Interviewer: An exposed methionine sits beside a run of glutamates on our target, the enamine deaminase RidA from Alphaproteobacteria.

The target sequence is: MIRHHLKSADAQGLSAVRSSSIAVVNGTAHMTVIPPLPIRHDQTAAEQAAAIFQEIERRLESVGSSKSRIAHITIWLSHLMYFQEVTEVWNEWVDPANPPVRACAQVNLANKNLKVEMIVVADAS

The starting minibinder is: SEDEKNLKLLGKAYALMVRLTKNSPKGKEAFRKTSAAVDDAADDPSVSDKKILKIVLKGLPKVIEAVKNQ

This is the structural model for those sequences.
């Protein structure tokens, strides 16, 4: 059984890509998260990661989950120079008793000022 | 290699700026200015990590000064 939670529509009609804010498949939650728009030119990777973590928690709460139930986070960085910076914010944020499996890599990201994007899989049963 | 060394130093410098500015709004502002300068330079693919490191190392004292004045 799968449920899709639609993004607010927003649509603002503004070239938005149609996608779910979160999908729950047999009690497993799936999401991808970028910082809230607009993404400022001067936002640091640390600030983007912190904003993403707040959004992750908000979306997990909406499906009855929490950061302690995250199984996996994949982190996409626009440049490897942000690796340790983002890791500092991660280590402050993660539940130390329940850390997710983690992967972190450099990729070309689709938005101009985007430095960090995360893919999250969590238990929502 | 020198490229690996420069990348490691860049990562350490950014991590240090996160730690230094954690509780300093003026420090965060200075950090954002350094980050913007790096992003502007990195738009040119011919710019080396060594040149980016120089920008960061020029910005780091400004971050430190901003934190001290907080």
């Amino acid at each position: 059984m799968i449920r899709h939670h639609l993004k607010s529509a927003d649509a603002q009609g503004l070239s938005a890509v149609r996608s779910s804010s979160i999908a729950v498949v047999n009690g497993t939650a799936h999401m991808t998260v970028i910082p809230p728009l607009p993404i400022r030119h001067d936002q640091t990777a640390a600030e983007q990661a912190a904003a993403i973590f707040q959004e992750i928690e908000r979306r997990l709460e909406s499906v009855g989950s929490s950061k302690s139930r995250i199984a996996h986070i994949t982190i996409w960085l626009s440049h490897l120079m942000y690796f340790q910076e983002v890791t500092e914010v991660w280590n402050e944020w993660v539940d130390p008793a329940n850390p997710p499996v983690r992967a972190c890599a450099q990729v070309n990201l689709a938005n101009k000022n985007l430095k960090v994007e995360m893919i999250v899989v969590a238990d929502a049963s | 290699s020198e490229d690996e060394k420069n990348l490691k130093l860049l990562g350490k410098a950014y991590a240090l700026m996160v730690r230094l500015t954690k509780n300093s709004p003026k420090g965060k502002e200075a950090f954002r200015k350094t980050s913007a300068a790096v992003d502007d330079a990195a738009d040119d693919p011919s710019v080396s990590d060594k040149k980016i490191l120089k920008i960061v190392l020029k910005g780091l004292p400004k971050v430190i000064e901003a934190v001290k004045n907080q």

How do they meet?

Designer: That methionine, target M81, is surrounded by binder L7, L10 and Y14 from helix 1 and V38 from helix 2. Binder R19 and K22 form salt bridges with target E88 and E92, while helix 2 lies against the target's R40 to T44 loop. These structures are computed, so every effect on binding is a prediction, not a measurement. Each candidate is compared with the template, the best binder so far.

Interviewer: What does S35→F do in helix 2?

Designer: It ranks worse. The serine hydrogen-bonds to target K115, which a phenylalanine side chain cannot do. The ring may also crowd the site, but the candidate has no reliable pose to confirm that.

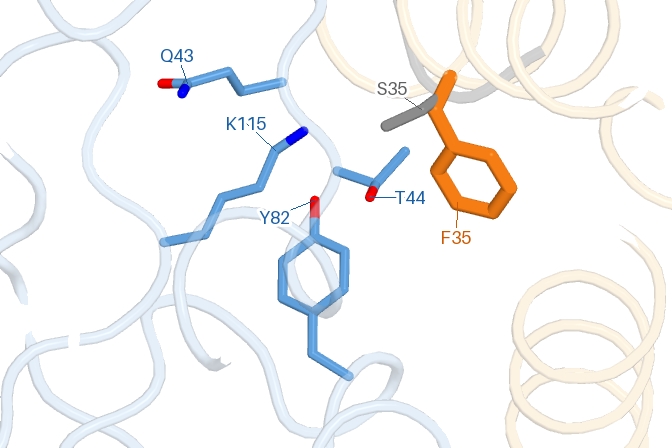
S35→F is overlaid on the earlier pose, with the old side chain gray, the new one orange, and target Q43, T44, Y82 and K115 blue. Each close-up shows one of several predicted models, with close polar atoms joined by dashes; a bond that most other predictions lack is treated as absent in the text.

Interviewer: And F31→Y, a turn earlier?

Designer: The ranking hardly moves. Either ring rests on target T44, and the added hydroxyl hydrogen-bonds to target E85. Binder R19 loses its packing against target E88, perhaps offsetting the gain.

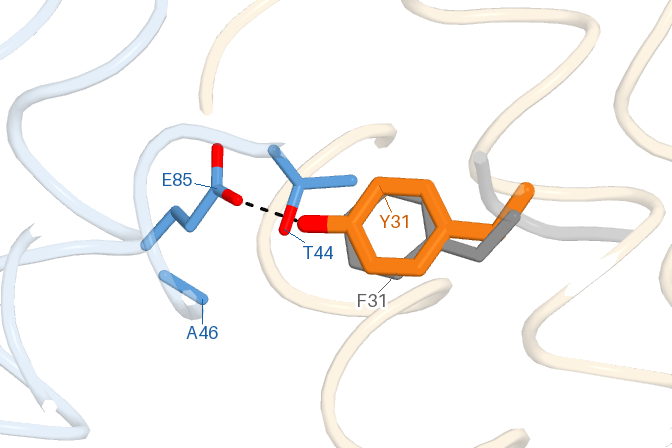
F31→Y is shown with target T44, A46 and E85.

Interviewer: How does R32→L/S35→P fare?

Designer: It underperforms in silico, with no dependable pose. Leucine cannot keep the arginine's salt bridge to target E47, and proline gives up the bond to target K115 and may distort helix 2. Either could be responsible.

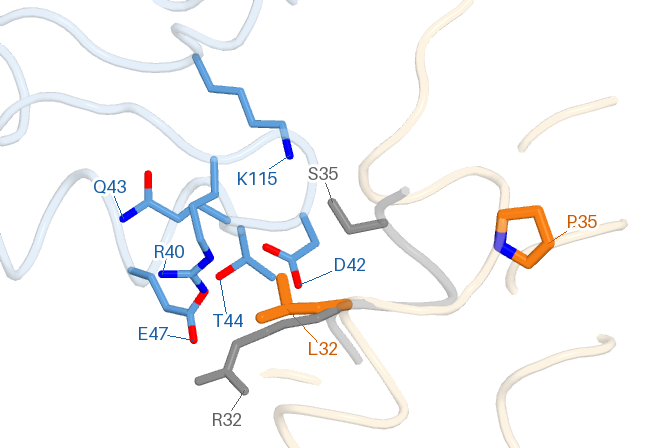
R32→L/S35→P is overlaid on the earlier pose near target D42, T44, E47 and K115.

Interviewer: What about A15→D/A36→E?

Designer: That pair ranks far worse. Binder A15 lies against target Q84 and E88, and binder A36 against target D42. The candidate's placement is uncertain, but both mutations would put acid beside acid, making repulsion plausible.

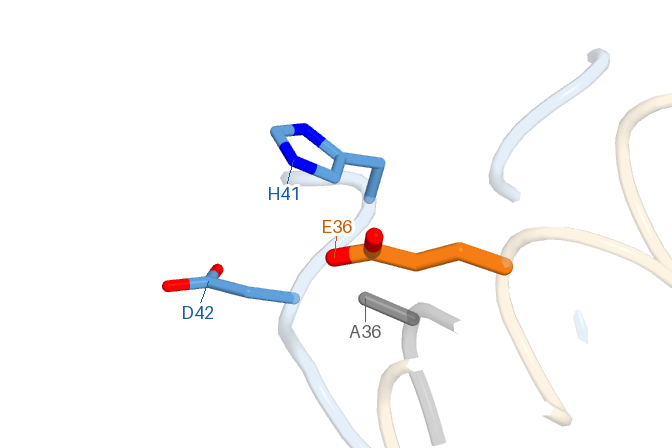
A36→E is shown with target H41 and D42.

Interviewer: What happens with V18→M in helix 1?

Designer: It outperforms the start in silico and becomes the template. Valine touches target E85, whereas methionine also reaches A46 and E88, probably filling more space. Elsewhere, binder D49 gains a hydrogen bond to target H79, while binder K12 loses its backbone bond to target Q84.

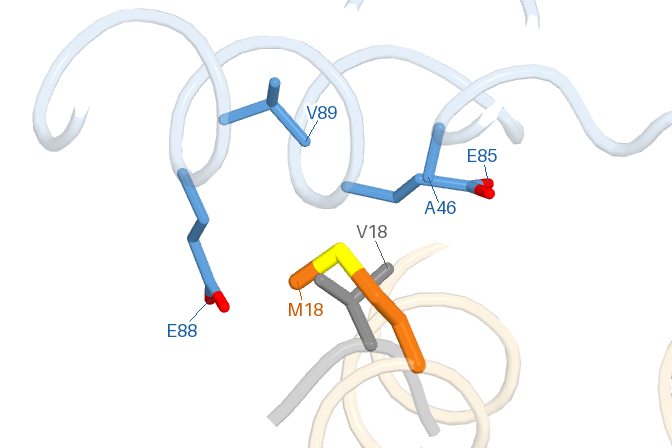
V18→M is shown with target A46, E85, E88 and V89.

Interviewer: And L7→Y/A36→S?

Designer: This candidate ranks worse. Position 7 leaves target L80 and M81 for H79, and position 36 trades packing on target D42 for a hydrogen bond to H41. Losing hydrophobic contact may be the cost, though the bond from binder D49 to target H79 also disappears.

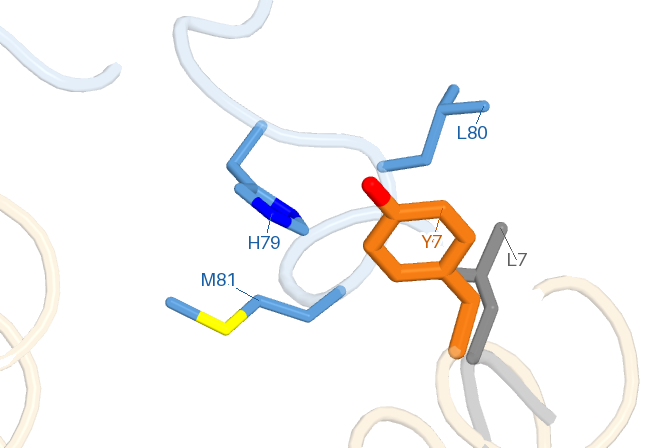
L7→Y is shown with target H79, L80 and M81.

Interviewer: Where does K22→I/S35→Q land?

Designer: It underperforms badly in silico and cannot be placed with confidence. Isoleucine removes the salt bridge to target E92, while glutamine adds bulk where the serine now only grazes target Q43, T44 and K115. Their effects cannot be separated.

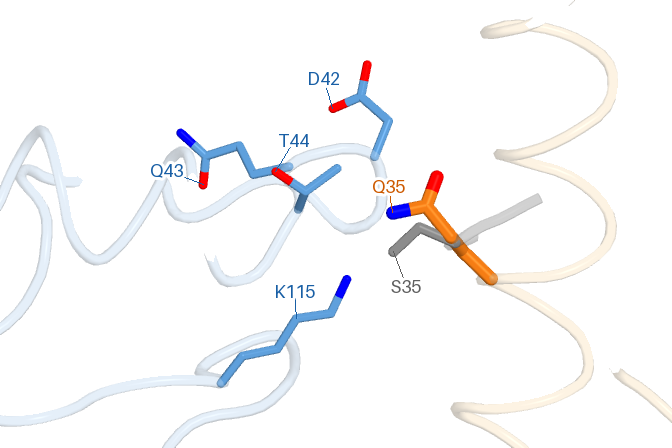
S35→Q is shown with target D42, Q43, T44 and K115.

Interviewer: What about R32→K?

Designer: It ranks far worse. Like arginine, lysine lies against target D42, bridges to E47 and sits near the positive R40. Binder Y14 loses contact with target E85, but the contacts don't explain so large a drop.

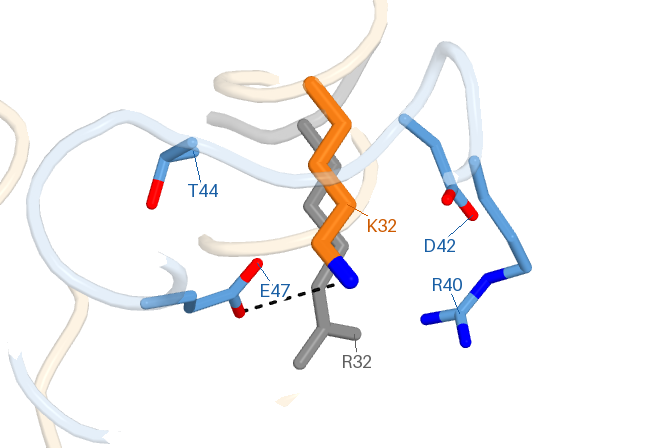
R32→K is shown with target R40, D42, T44 and E47.

Interviewer: And S35→K/D49→N, on helices 2 and 3?

Designer: Together they rank worse. Asparagine keeps the hydrogen bond to target H79. Lysine reaches target T44 and the H41 backbone, but brings its positive charge near K115. That repulsion may contribute, as may binder M18 losing touch with target A46 and E88.

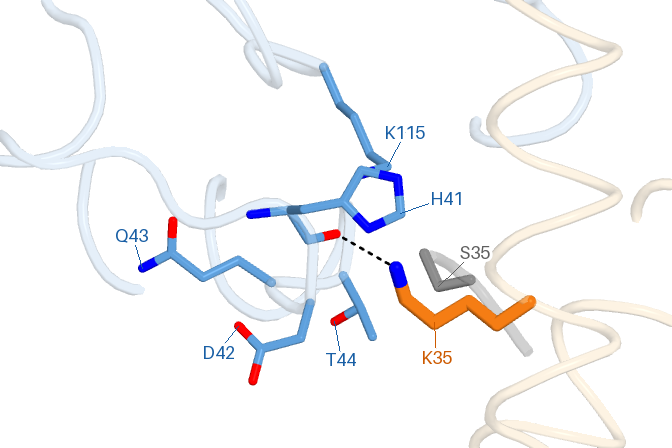
S35→K is shown with target H41, T44 and K115.

Interviewer: What comes of A15→E/F31→L?

Designer: A far worse ranking, and no trustworthy pose. Glutamate replaces an alanine nestled against target Q84 and E85, again suggesting charge repulsion. However, leucine also removes the ring resting on target T44, so the blame may be shared.

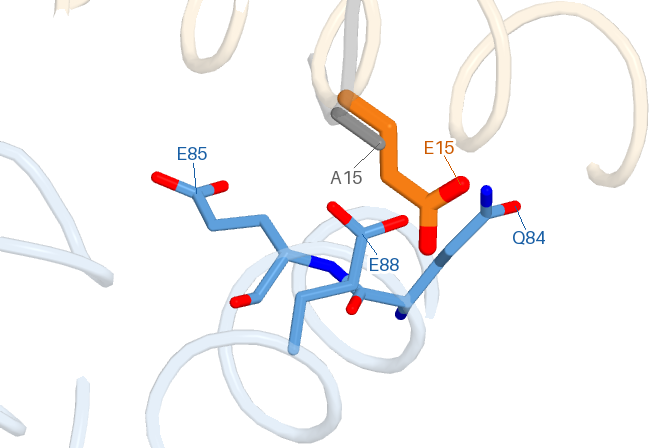
A15→E is overlaid on the earlier pose near target Q84, E85 and E88.

Interviewer: How about A36→L/D49→K?

Designer: The pair underperforms in silico. Leucine contacts target H41 instead of D42, and lysine drops the hydrogen bond to target H79 without finding a steady partner. The shorter originals may simply fit better.

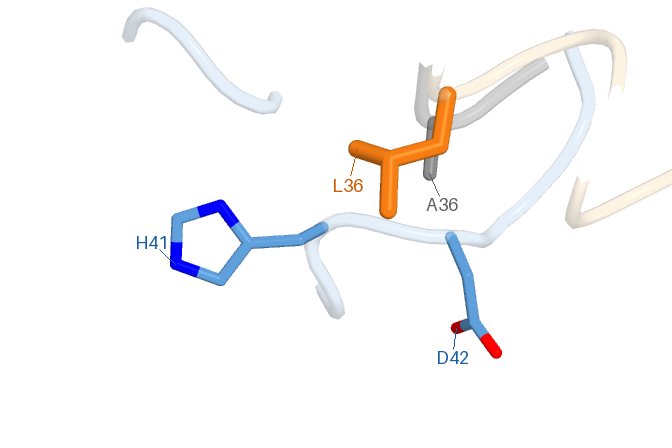
A36→L is shown with target H41 and D42.

Interviewer: And R32→D?

Designer: It ranks far worse, with its position on the target unresolved. Reversing the charge should relieve repulsion from target R40, but sacrifices the E47 salt bridge and puts an acid near both D42 and E47. Those target acids likely matter more.

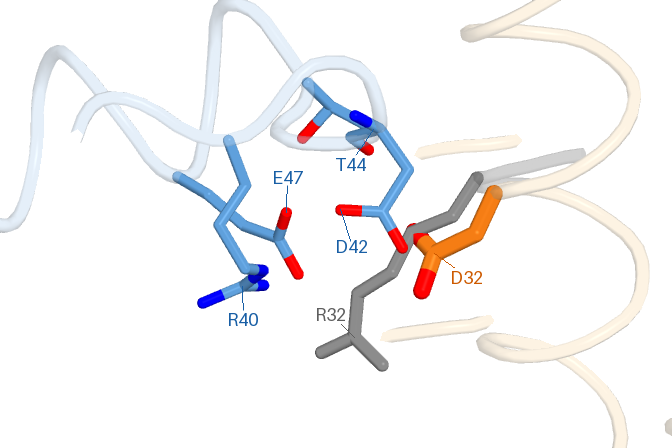
R32→D is overlaid on the earlier pose near target R40, D42 and E47.

Interviewer: What does M18→V/D39→S do?

Designer: It outperforms the template by a wide margin in silico, and both mutations carry forward. Valine touches target T44 in place of A46, E85 and E88. Binder D39 only skims target H41 in the outgoing template, whereas serine hydrogen-bonds to the H41 backbone and to K115. Binder S35 and A36 also gain hydrogen bonds to the target loop. Since position 18 is back to its starting residue, the advantage over the start belongs to S39, whose small neutral side chain may let helix 2 settle against that loop.

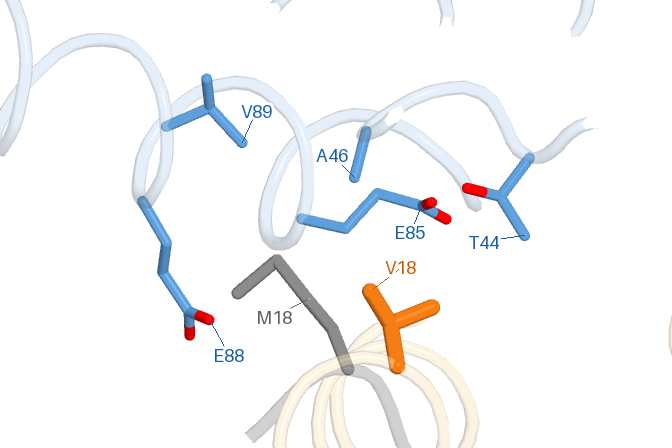
M18→V is shown with target T44, A46, E85 and E88.

Interviewer: How does R19→Q/A42→I compare?

Designer: It ranks far worse. Glutamine reduces the salt bridge with target E88 to a hydrogen bond. Isoleucine touches target H79 as alanine does, but binder D49 and I52 lose their respective contacts with target H79 and M81. Lost charge, added bulk or both could be the cause.

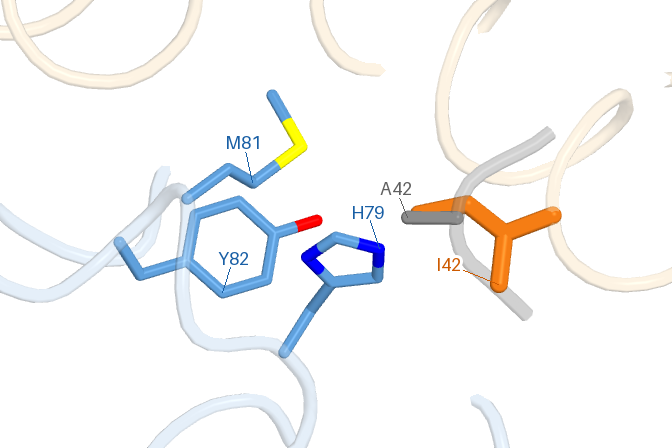
A42→I is shown with target H79, M81 and Y82.

Interviewer: And Y14→L/V38→A?

Designer: This one ranks better and becomes the template. Leucine keeps the tyrosine's contacts with target M81 and E85 but not Y82, and alanine only brushes M81, where valine packs against it. Binder K12 regains its backbone bond to target Q84, and binder A15 and V18 pick up target E88 and E85 respectively. The smaller pair may let helix 1 seat more comfortably.

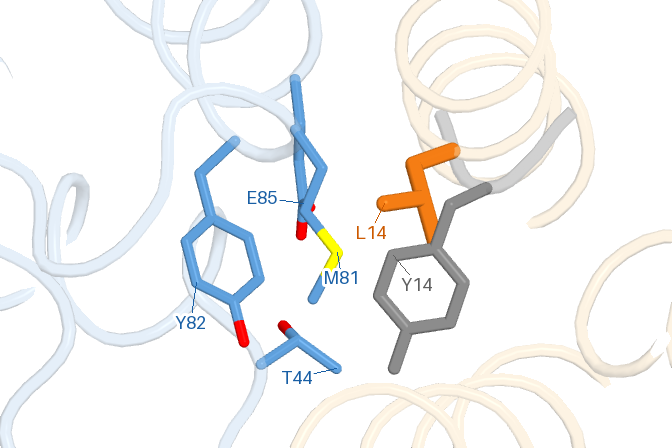
Y14→L is shown with target T44, M81, Y82 and E85.

Interviewer: What about D49→M in helix 3?

Designer: It ranks about level, so the template stays. Both side chains make only glancing contact with target H79, suggesting this position now matters little.

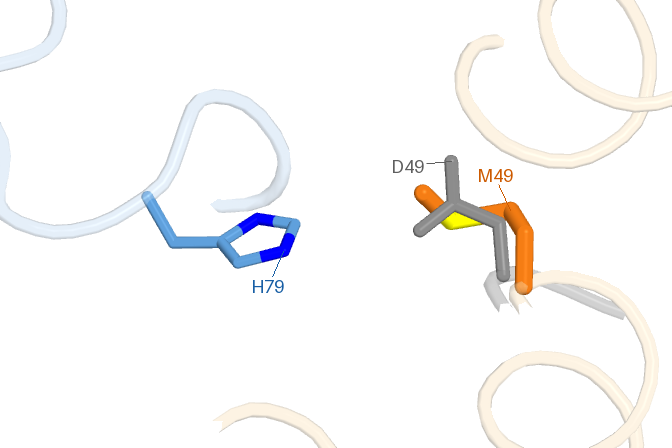
D49→M is shown with target H79.

Interviewer: And L10→Y in helix 1?

Designer: There is no real change in rank, and it isn't kept. Tyrosine retains target M81 and adds H79, but binder L14 and A15 lose their packing against target E85 and E88. The changes may cancel.

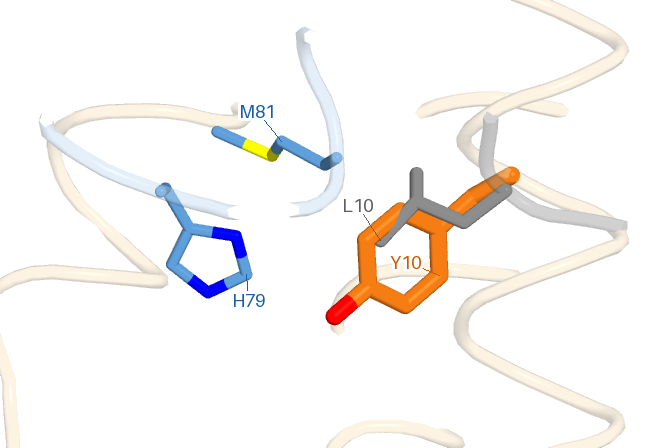
L10→Y is shown with target H79 and M81.

Interviewer: How does its neighbor G11→Q fare?

Designer: It roughly ties, leaving the template in place. Glycine scarcely reaches the target, while glutamine hydrogen-bonds to the target's L80 backbone and lies against M81, F83 and Q84. Binder K12 and A42 lose contacts with target Q84 and M81, which may balance the additions.

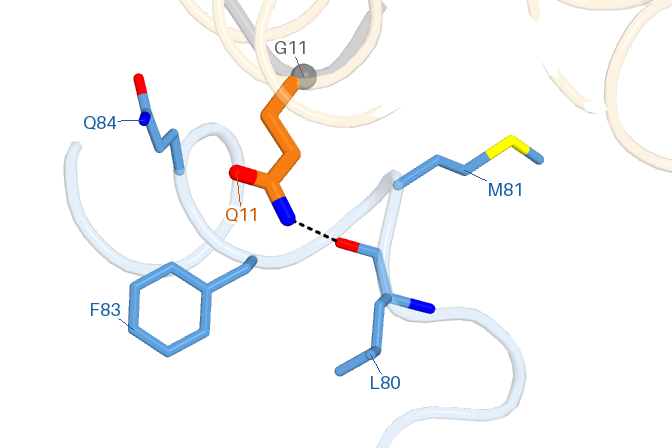
G11→Q is shown with target L80, M81, F83 and Q84.

Interviewer: Which design ranks best overall?

Designer: The one carrying Y14→L/V38→A/D39→S, which ranks far better than the start and has a confidently predicted interface.

Its sequence is: SEDEKNLKLLGKALALMVRLTKNSPKGKEAFRKTSAAASDAADDPSVSDKKILKIVLKGLPKVIEAVKNQ

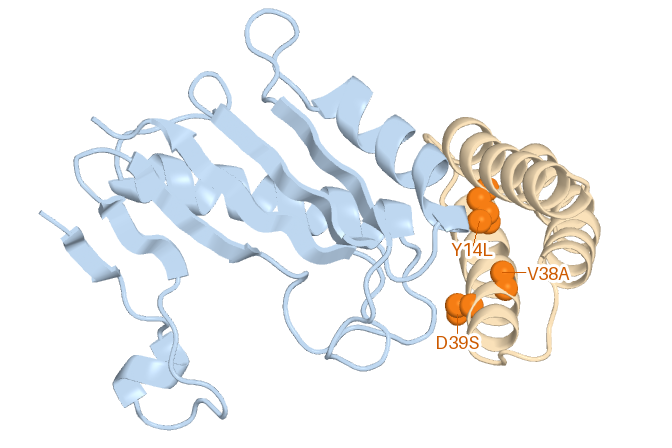
The final complex shows the target in pale blue and the binder in pale orange, with Y14→L/V38→A/D39→S as orange spheres.

Interviewer: So what does this target want from a binder?

Designer: The predictions favor modestly sized hydrophobic side chains around target M81, supplied by binder L7, L10, L14 and A42. Along the target's acidic helix, they favor compact A15 and V18 on the binder, with positive R19 and K22 pairing with target E88 and E92. Methionine also suits position 18 in the starting background.

On helix 2, they favor an aromatic ring at 31 against target T44, and specifically arginine at 32 against target D42 and E47. Small residues suit the stretch facing the target loop and K115: serine at 35 and 39, and alanine at 36.

They disfavor lysine or aspartate at 32 and bulk at 35. Acids at 15 and 36, or removing the charges at 19 and 22, also look risky, though that evidence comes from paired mutations. Extra contacts from positions 10, 11 or 31 bring no predicted gain, so weigh each new contact against what the rest of the interface gives up.